Interviewer: The surface this nanobody covers is a patch of helices, strands and loops on PTS sugar transporter subunit IIA, from an unclassified Enterococcus.

The target sequence is: MFNVFKKSKTNNQNESQVIYAMISGYLKPITQVADDVFSAKMMGDGFAIEPSDNVIYAPSDGEIISIFPTKHAITLKLSNGAEILIHIGIDTVELEGEPFTILVNAGDSVSRQTPLAEVNFEQIKQAQKVTDVLFIITNSDQYLLKPNEVNTGNVELGSQVLNLARK

The starting nanobody, numbered sequentially rather than by an antibody scheme, is: QVQLVEYGGGSVQAGGYLRLSCVASGSISSIVVTGWYRQAPGKERELVASILSSGNTQYADSVKGRFTISRDNAKNTVYLQMNSLKPEDTAVYYCAAVRYFRGRPDYWGQGTQVTVSS

Folding the sequences together gives this model.
């Protein structure tokens, strides 16, 4: 006799999902990004990390949906249905992929232990562009963020940043 | 080049409704998000609502539950349905579009006045 039936009183076994820091650095709310579109949440709620390392990992369990041709952005769908845009730097589409080495393919299953990209952040800085690594929930109206805003400050890769609870 | 044109502004009494349209023409395939901004006299321009090419929507807290953004791809048109209008909603409303996940809207409409009288 399985206890799975009693645990599945809801229609969604993945109602809540922990989000982990994708890279070590300085964590801040999306509203503090020096970019009017992202900071206004025009693309969704989220956070940014000012990186102190050069490998970006998946923020939680999910599937890679797409990799942009210019390699500056990756989309993934988390196990609880959250649609995530990982955007590397600001205006870095203009670098035409040069700083980025993508380590995954569309369709790959990922976890917080899966590297997504190696990034030459010094090349981004030399191009006079912001290096912030953005985590954006493009369907954020369907989720409660706990906390509503991330705690600012230094984080290590794999630290818990927030929890996404399905509404 | 993308051109955005707004329609549907006007004057209404508090509690009323309006529907704004933003018609896009030109090289629209690279647009990833379209949104409505508003600017009241003496205030900074603020985002009201946005719709991504995926269909996902975002709303300012001040309009949640009252305004609905939607898209008709056949007409290249984004709508803003504004219900339960308040005098505080009085502003010029601008359509804006963003290409390639850039940090700023690439294109703006000319704006349409919405006036809500008490």
């Amino acid at each position: 006799m399985f206890n799975v039936f009693k645990k599945s009183k809801t229609n969604n076994q993945n109602e809540s999902q922990v989000i982990y820091a994708m890279i070590s650095g300085y964590l801040k709310p999306i509203t503090q990004v020096a970019d009017d579109v992202f900071s206004a949440k025009m693309m969704g709620d989220g956070f940014a990390i000012e990186p102190s390392d050069n490998v970006i990992y998946a923020p939680s369990d999910g599937e890679i949906i797409s990799i942009f041709p210019t390699k500056h952005a990756i989309t993934l769908k988390l196990s609880n249905g959250a649609e995530i845009l990982i955007h590397i730097g600001i205006d870095t589409v203009e670098l035409e992929g040069e700083p980025f080495t993508i380590l995954v393919n569309a369709g790959d299953s990922v976890s917080r232990q899966t590297p997504l990209a190696e990034v030459n952040f010094e090349q981004i800085k030399q191009a006079q562009k912001v290096t912030d690594v953005l985590f954006i929930i493009t369907n954020s109206d369907q989720y409660l963020l706990k906390p509503n805003e991330v705690n600012t400050g230094n984080v290590e890769l794999g630290s818990q940043v927030l929890n996404l609870a399905r509404k | 080049q993308v051109q955005l044109v707004e329609y549907g502004g006007g004057s209404v009494q508090a509690g009323g409704y309006l529907r704004l349209s933003c018609v896009a023409s030109g090289s629209i395939s690279s647009i990833v998000v379209t949104g409505w901004y508003r600017q009241a006299p003496g205030k900074e321009r603020e985002l009201v609502a946005s719709i991504l090419s995926s269909g996902n929507t975002q709303y300012a807290d001040s309009v949640k539950g009252r305004f609905t953004i939607s898209r008709d791809n056949a007409k290249n048109t984004v709508y803003l349905q504004m219900n339960s209008l308040k005098p505080e909603d009085t502003a010029v409303y601008y359509c804006a579009a963003v290409r390639y996940f850039r940090g700023r809207p690439d294109y703006w409409g000319q704006g349409t006045q919405v006036t809500v009288s008490s």

What does that patch offer?

Designer: The target presents hydrophobic Val37, Met42, Met43, Phe68 and Leu85, polar Thr138, and acidic Glu83, Asp91 and Glu94. Nothing here is measured in a lab: structures and outcomes alike are computed predictions.

Interviewer: What is the expected effect of N56R/F101Y on binding?

Designer: It is expected to diminish binding greatly. The binder's Asn56 hydrogen-bonds to target Glu83 and Thr138, while its Phe101 rests against target Met43, Phe68 and Leu85. A long arginine or an added hydroxyl may fit poorly, but the variant has no reliable pose to show which. The starting design remains the working design.

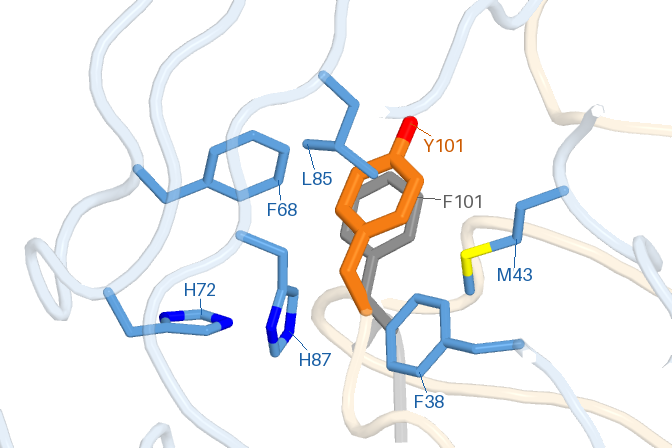
F101Y near target Met43, Phe68 and Leu85, with the old side chain gray, the new one orange and target residues blue. Dashes in these pictures mark polar contacts in a single prediction; only those that persist from model to model count as bonds in the text.

Interviewer: Is binding better after G35L/Y59N?

Designer: Far better, the prediction says, and both substitutions enter the working design. In CDR1, Gly35 only grazes target Met42, whereas leucine packs against target Val37, plausibly filling empty space. Binder position 59 gains only a faint touch on that methionine. Neighboring contacts rearrange too, so neither substitution earns sole credit.

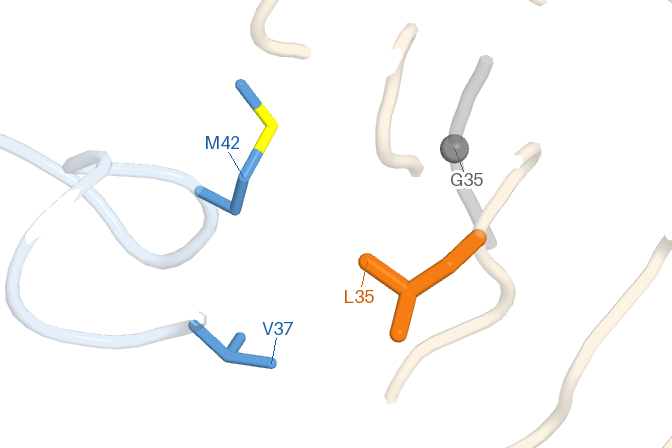
G35L beside target Val37 and Met42.

Interviewer: Does S50E/R104F make the binder less effective?

Designer: Yes, far less effective by prediction, so it is dropped. The binder's Ser50 hydrogen-bonds to the backbone of target Met42, and its Arg104 forms a salt bridge with target Asp91. Glutamate may crowd the first site and phenylalanine cannot pair charges at the second, though no dependable pose emerges.

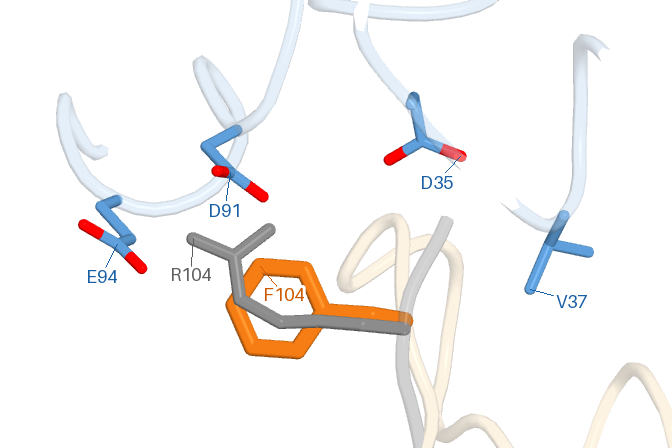
R104F near target Asp91 and Glu94, with the variant laid onto the earlier design's pose.

Interviewer: Does L35G/R104K give the target a stronger partner than the working design?

Designer: No, a weaker one is predicted, and it is set aside. Glycine gives up the leucine's packing on target Val37. Lysine keeps the positive charge but loses the bridge to target Asp91, and the pose shifts. Either loss could matter.

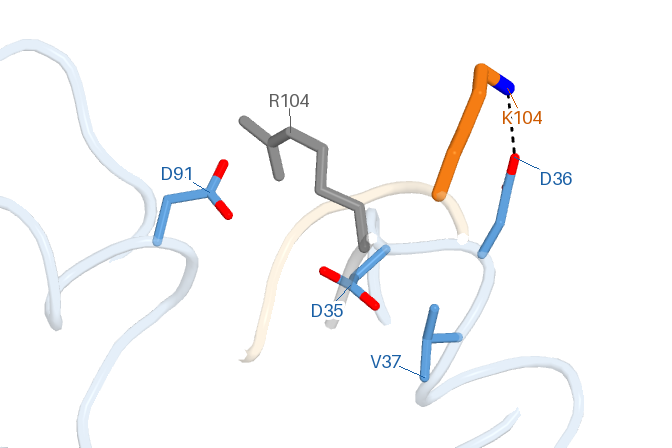
R104K near target Asp36, Val37 and Asp91.

Interviewer: Does V32T/L35G hurt binding?

Designer: Yes, predicted binding suffers, so the working design stands. The binder's Val32 lies against target Phe68, while threonine here finds no lasting contact. Removing Leu35 again costs its contact with target Val37, a loss shared with the previous step.

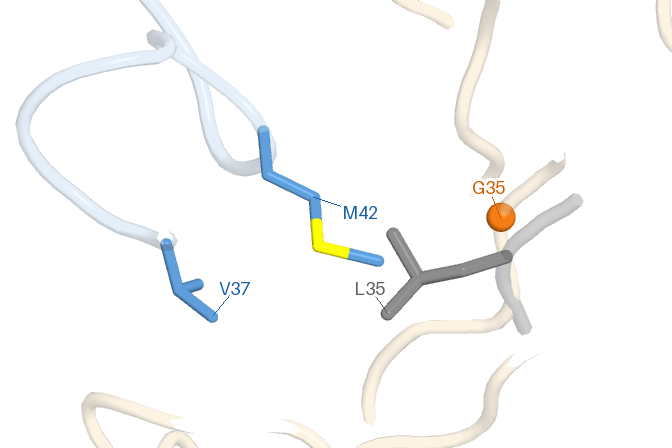
L35G beside target Val37 and Met42.

Interviewer: What should we expect from N56G/F101L?

Designer: Much diminished binding is expected, and neither is kept. Glycine erases the binder's Asn56 hydrogen bonds to target Glu83 and Thr138. Leucine at 101 still reaches target Phe68 and Leu85 but misses Met43. Both a polar anchor and some hydrophobic cover disappear.

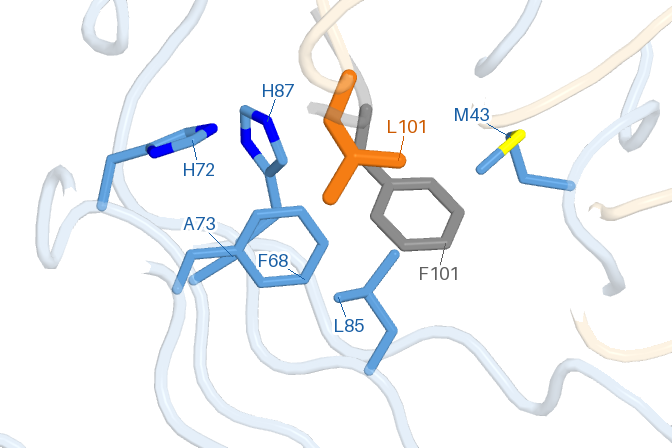
F101L among target Met43, Phe68, Leu85 and His87.

Interviewer: Is binding better after N59Y/Y100N?

Designer: Better, yes, as modelled, and this becomes the working design. The restored Tyr59 merely brushes target Met42, as asparagine does. In CDR3, Asn100 keeps the tyrosine's backbone hydrogen bond to target His72 and its packing on Val93, and adds Phe68, which the binder's Val32 releases. The smaller residue may settle more easily, but it is not tested alone.

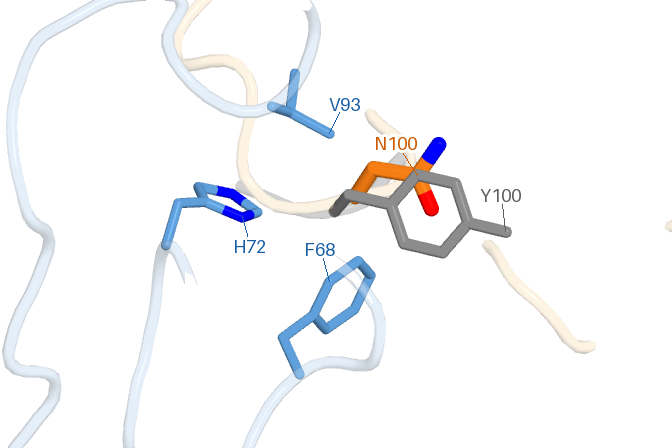
Y100N near target Phe68, His72 and Val93.

Interviewer: Does S54A/R104Q leave the binder less effective?

Designer: Yes, less effective in the prediction, so we keep what we have. Neither serine nor alanine at binder position 54 holds a steady contact. Neutral glutamine at 104 loses the salt bridge to target Asp91, which seems the likelier cause.

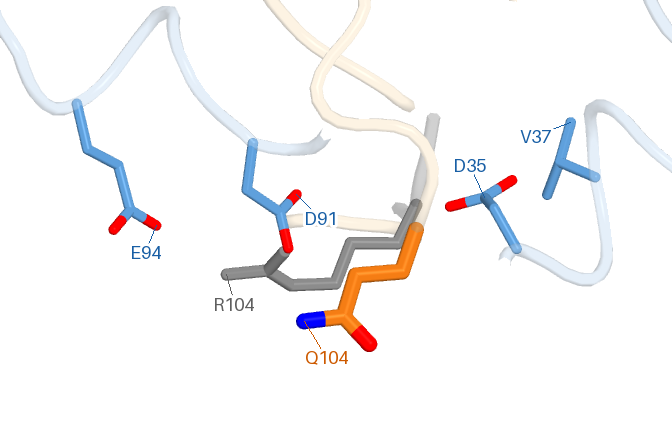
R104Q near target Asp35, Asp91 and Glu94.

Interviewer: Does S50E/V98N make a stronger partner?

Designer: No, a weaker one is computed, and it goes no further. The binder adopts a different pose, with Glu50 lacking the serine's bond to target Met42 and Asn98 losing the valine's light touch on target Met43. A larger, charged residue probably sits badly against that methionine.

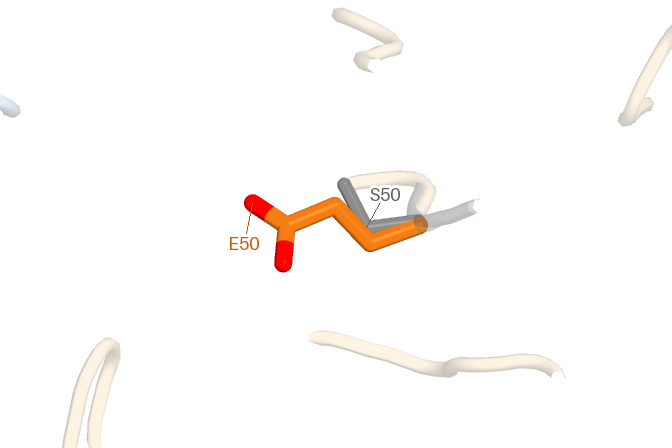
S50E, with the old binder laid onto the new pose and no target residue close enough to draw.

Interviewer: Does V33M/R102K hurt binding?

Designer: No, it is predicted to be essentially neutral, and the working design is unchanged. Methionine at binder position 33 packs on target Val37 and Met43, improving on the valine's faint contacts. Lysine at 102 stays against target Val93 but drops the arginine's salt bridge to Glu94. The binder's Leu35 and Gln58 also lose contacts, so gains and losses may cancel.

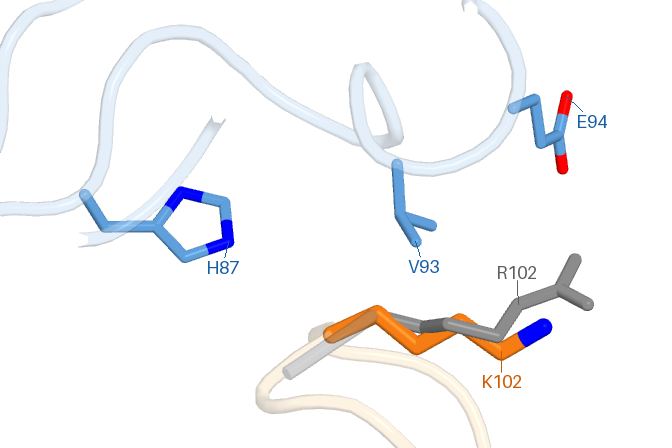
R102K near target His87, Val93 and Glu94.

Interviewer: What is the expected effect of S50N/R104A?

Designer: It is expected to diminish binding sharply, and is discarded. Alanine cannot replace the binder's Arg104 bridge to target Asp91, and asparagine may be too large for the serine's place against target Met42. Without a trustworthy pose, these remain inferences.

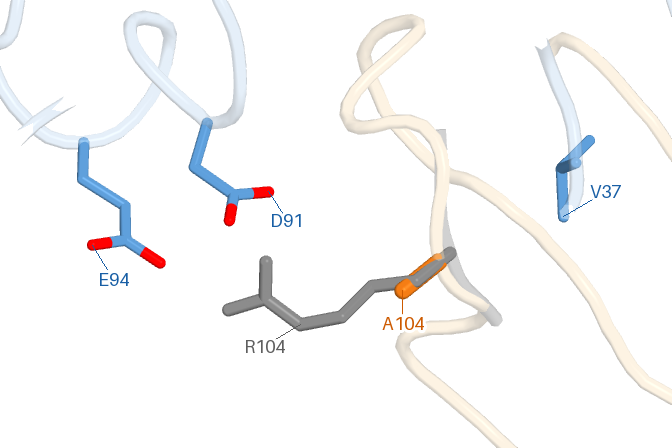
R104A near target Val37, Asp91 and Glu94.

Interviewer: Is binding better after Q58W?

Designer: No, the prediction is far worse, so glutamine stays. The binder's Gln58 lies along target Met42, Met43 and Gly44 and hydrogen-bonds to the backbone of Thr138. Tryptophan yields no convincing pose, suggesting that this site needs a slender polar side chain rather than a rigid double ring.

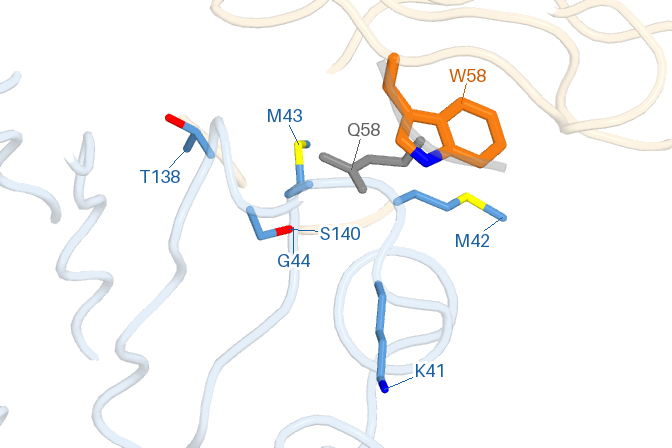
Q58W near target Met42, Met43, Gly44 and Thr138.

Interviewer: Does V32T make the binder less effective?

Designer: No, it is predicted to be far more effective, and joins the working design. Binder Val32 has no steady contact by now, whereas threonine packs on target Phe68. The binder's Arg104 also gains a backbone hydrogen bond to target Asp35. The contacts hardly explain so large a gain from a similarly sized residue. Context evidently matters, since this substitution earlier makes no such contact in a binder lacking Leu35 and Asn100.

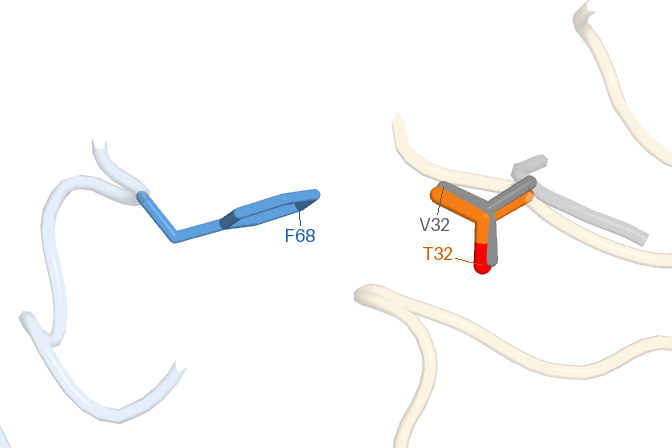
V32T beside target Phe68.

Interviewer: Does G103M/P105E give the target a stronger partner?

Designer: No, the modelled partner is weaker, and we leave it. The binder's Gly103 and Pro105 only skim target Val37. Met103 instead packs on target Val93, while Glu105 comes near target Glu94, where like charges would repel. The binder's Arg102 loses its bridge to target Asp91, so replacing glycine and proline may also reshape CDR3.

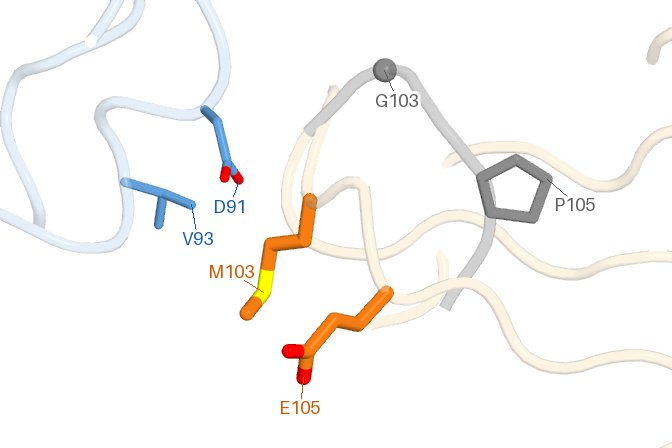
G103M/P105E near target Asp91 and Val93, with the old binder laid onto the new pose.

Interviewer: Does L35Y/F101Y hurt binding?

Designer: Yes, predicted binding suffers badly, and neither carries forward. Binder Leu35 now packs on target Val37 and Met42, but tyrosine keeps only Val37. Tyr101 retains the phenylalanine's contacts, so contacts explain little of the drop. Burying hydroxyls against hydrophobic surface may be costly.

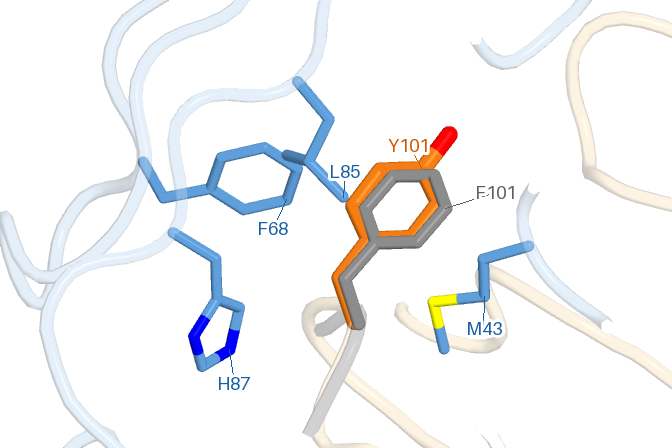
F101Y among target Met43, Phe68, Leu85 and His87.

Interviewer: What do you expect from T32L/S54D?

Designer: Greatly diminished binding is expected, so the working design holds. Leucine at binder position 32 still packs on target Phe68. Aspartate at 54 puts negative charge beside target Glu83, which serine only grazes. Repulsion is plausible, though the binder also loses its Arg102 bridge to target Asp91 and its Arg104 backbone bond to target Asp35.

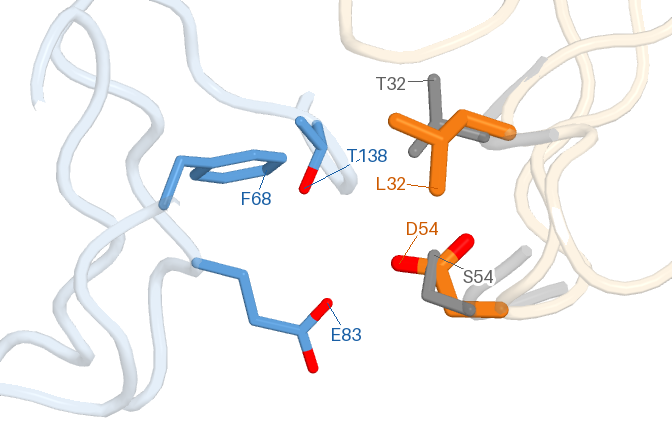
T32L/S54D near target Phe68, Glu83 and Thr138.

Interviewer: Which design comes out best overall?

Designer: The one carrying V32T/G35L/Y100N, with Tyr59 restored. Its predicted binding is far better than the start's, and its modelled interface is confident.

Its sequence is: QVQLVEYGGGSVQAGGYLRLSCVASGSISSITVTLWYRQAPGKERELVASILSSGNTQYADSVKGRFTISRDNAKNTVYLQMNSLKPEDTAVYYCAAVRNFRGRPDYWGQGTQVTVSS

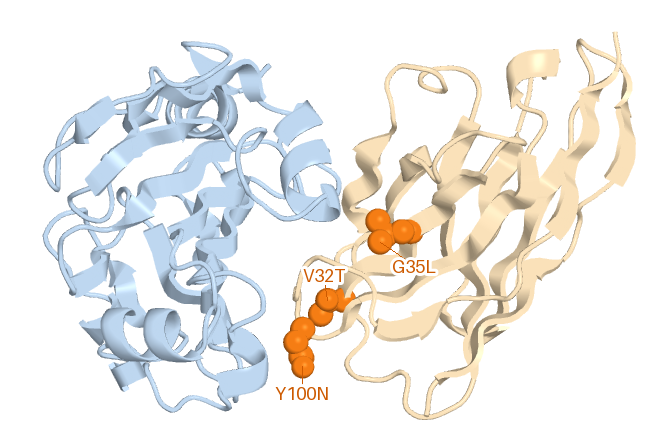
The final complex, with the target pale blue, the binder pale orange and side chains that differ from the start as orange spheres.

Interviewer: So what does this target want from a binder?

Designer: The predictions favor hydrophobic cover without excess bulk: binder Leu35 and Leu47 over target Val37 and Met42, and binder Phe101 against target Met43, Phe68 and Leu85. Compact, polar Thr32 and Asn100 also suit the target's Phe68.

In CDR2 they favor modest hydrogen-bonding side chains, with Ser50 bonding to the backbone of target Met42, Asn56 to target Glu83 and Thr138, and Gln58 to that threonine's backbone. In CDR3 they favor arginines facing target Asp91 and Glu94, especially at 104, as lysine at 102 is tolerated alongside V33M.

They disfavor tryptophan at binder position 58 and, with less certainty because these substitutions come in pairs, larger residues at 50, glycine or tyrosine at 35, replacing Asn56 or Phe101, and acidic side chains near the target's Glu83 or Glu94.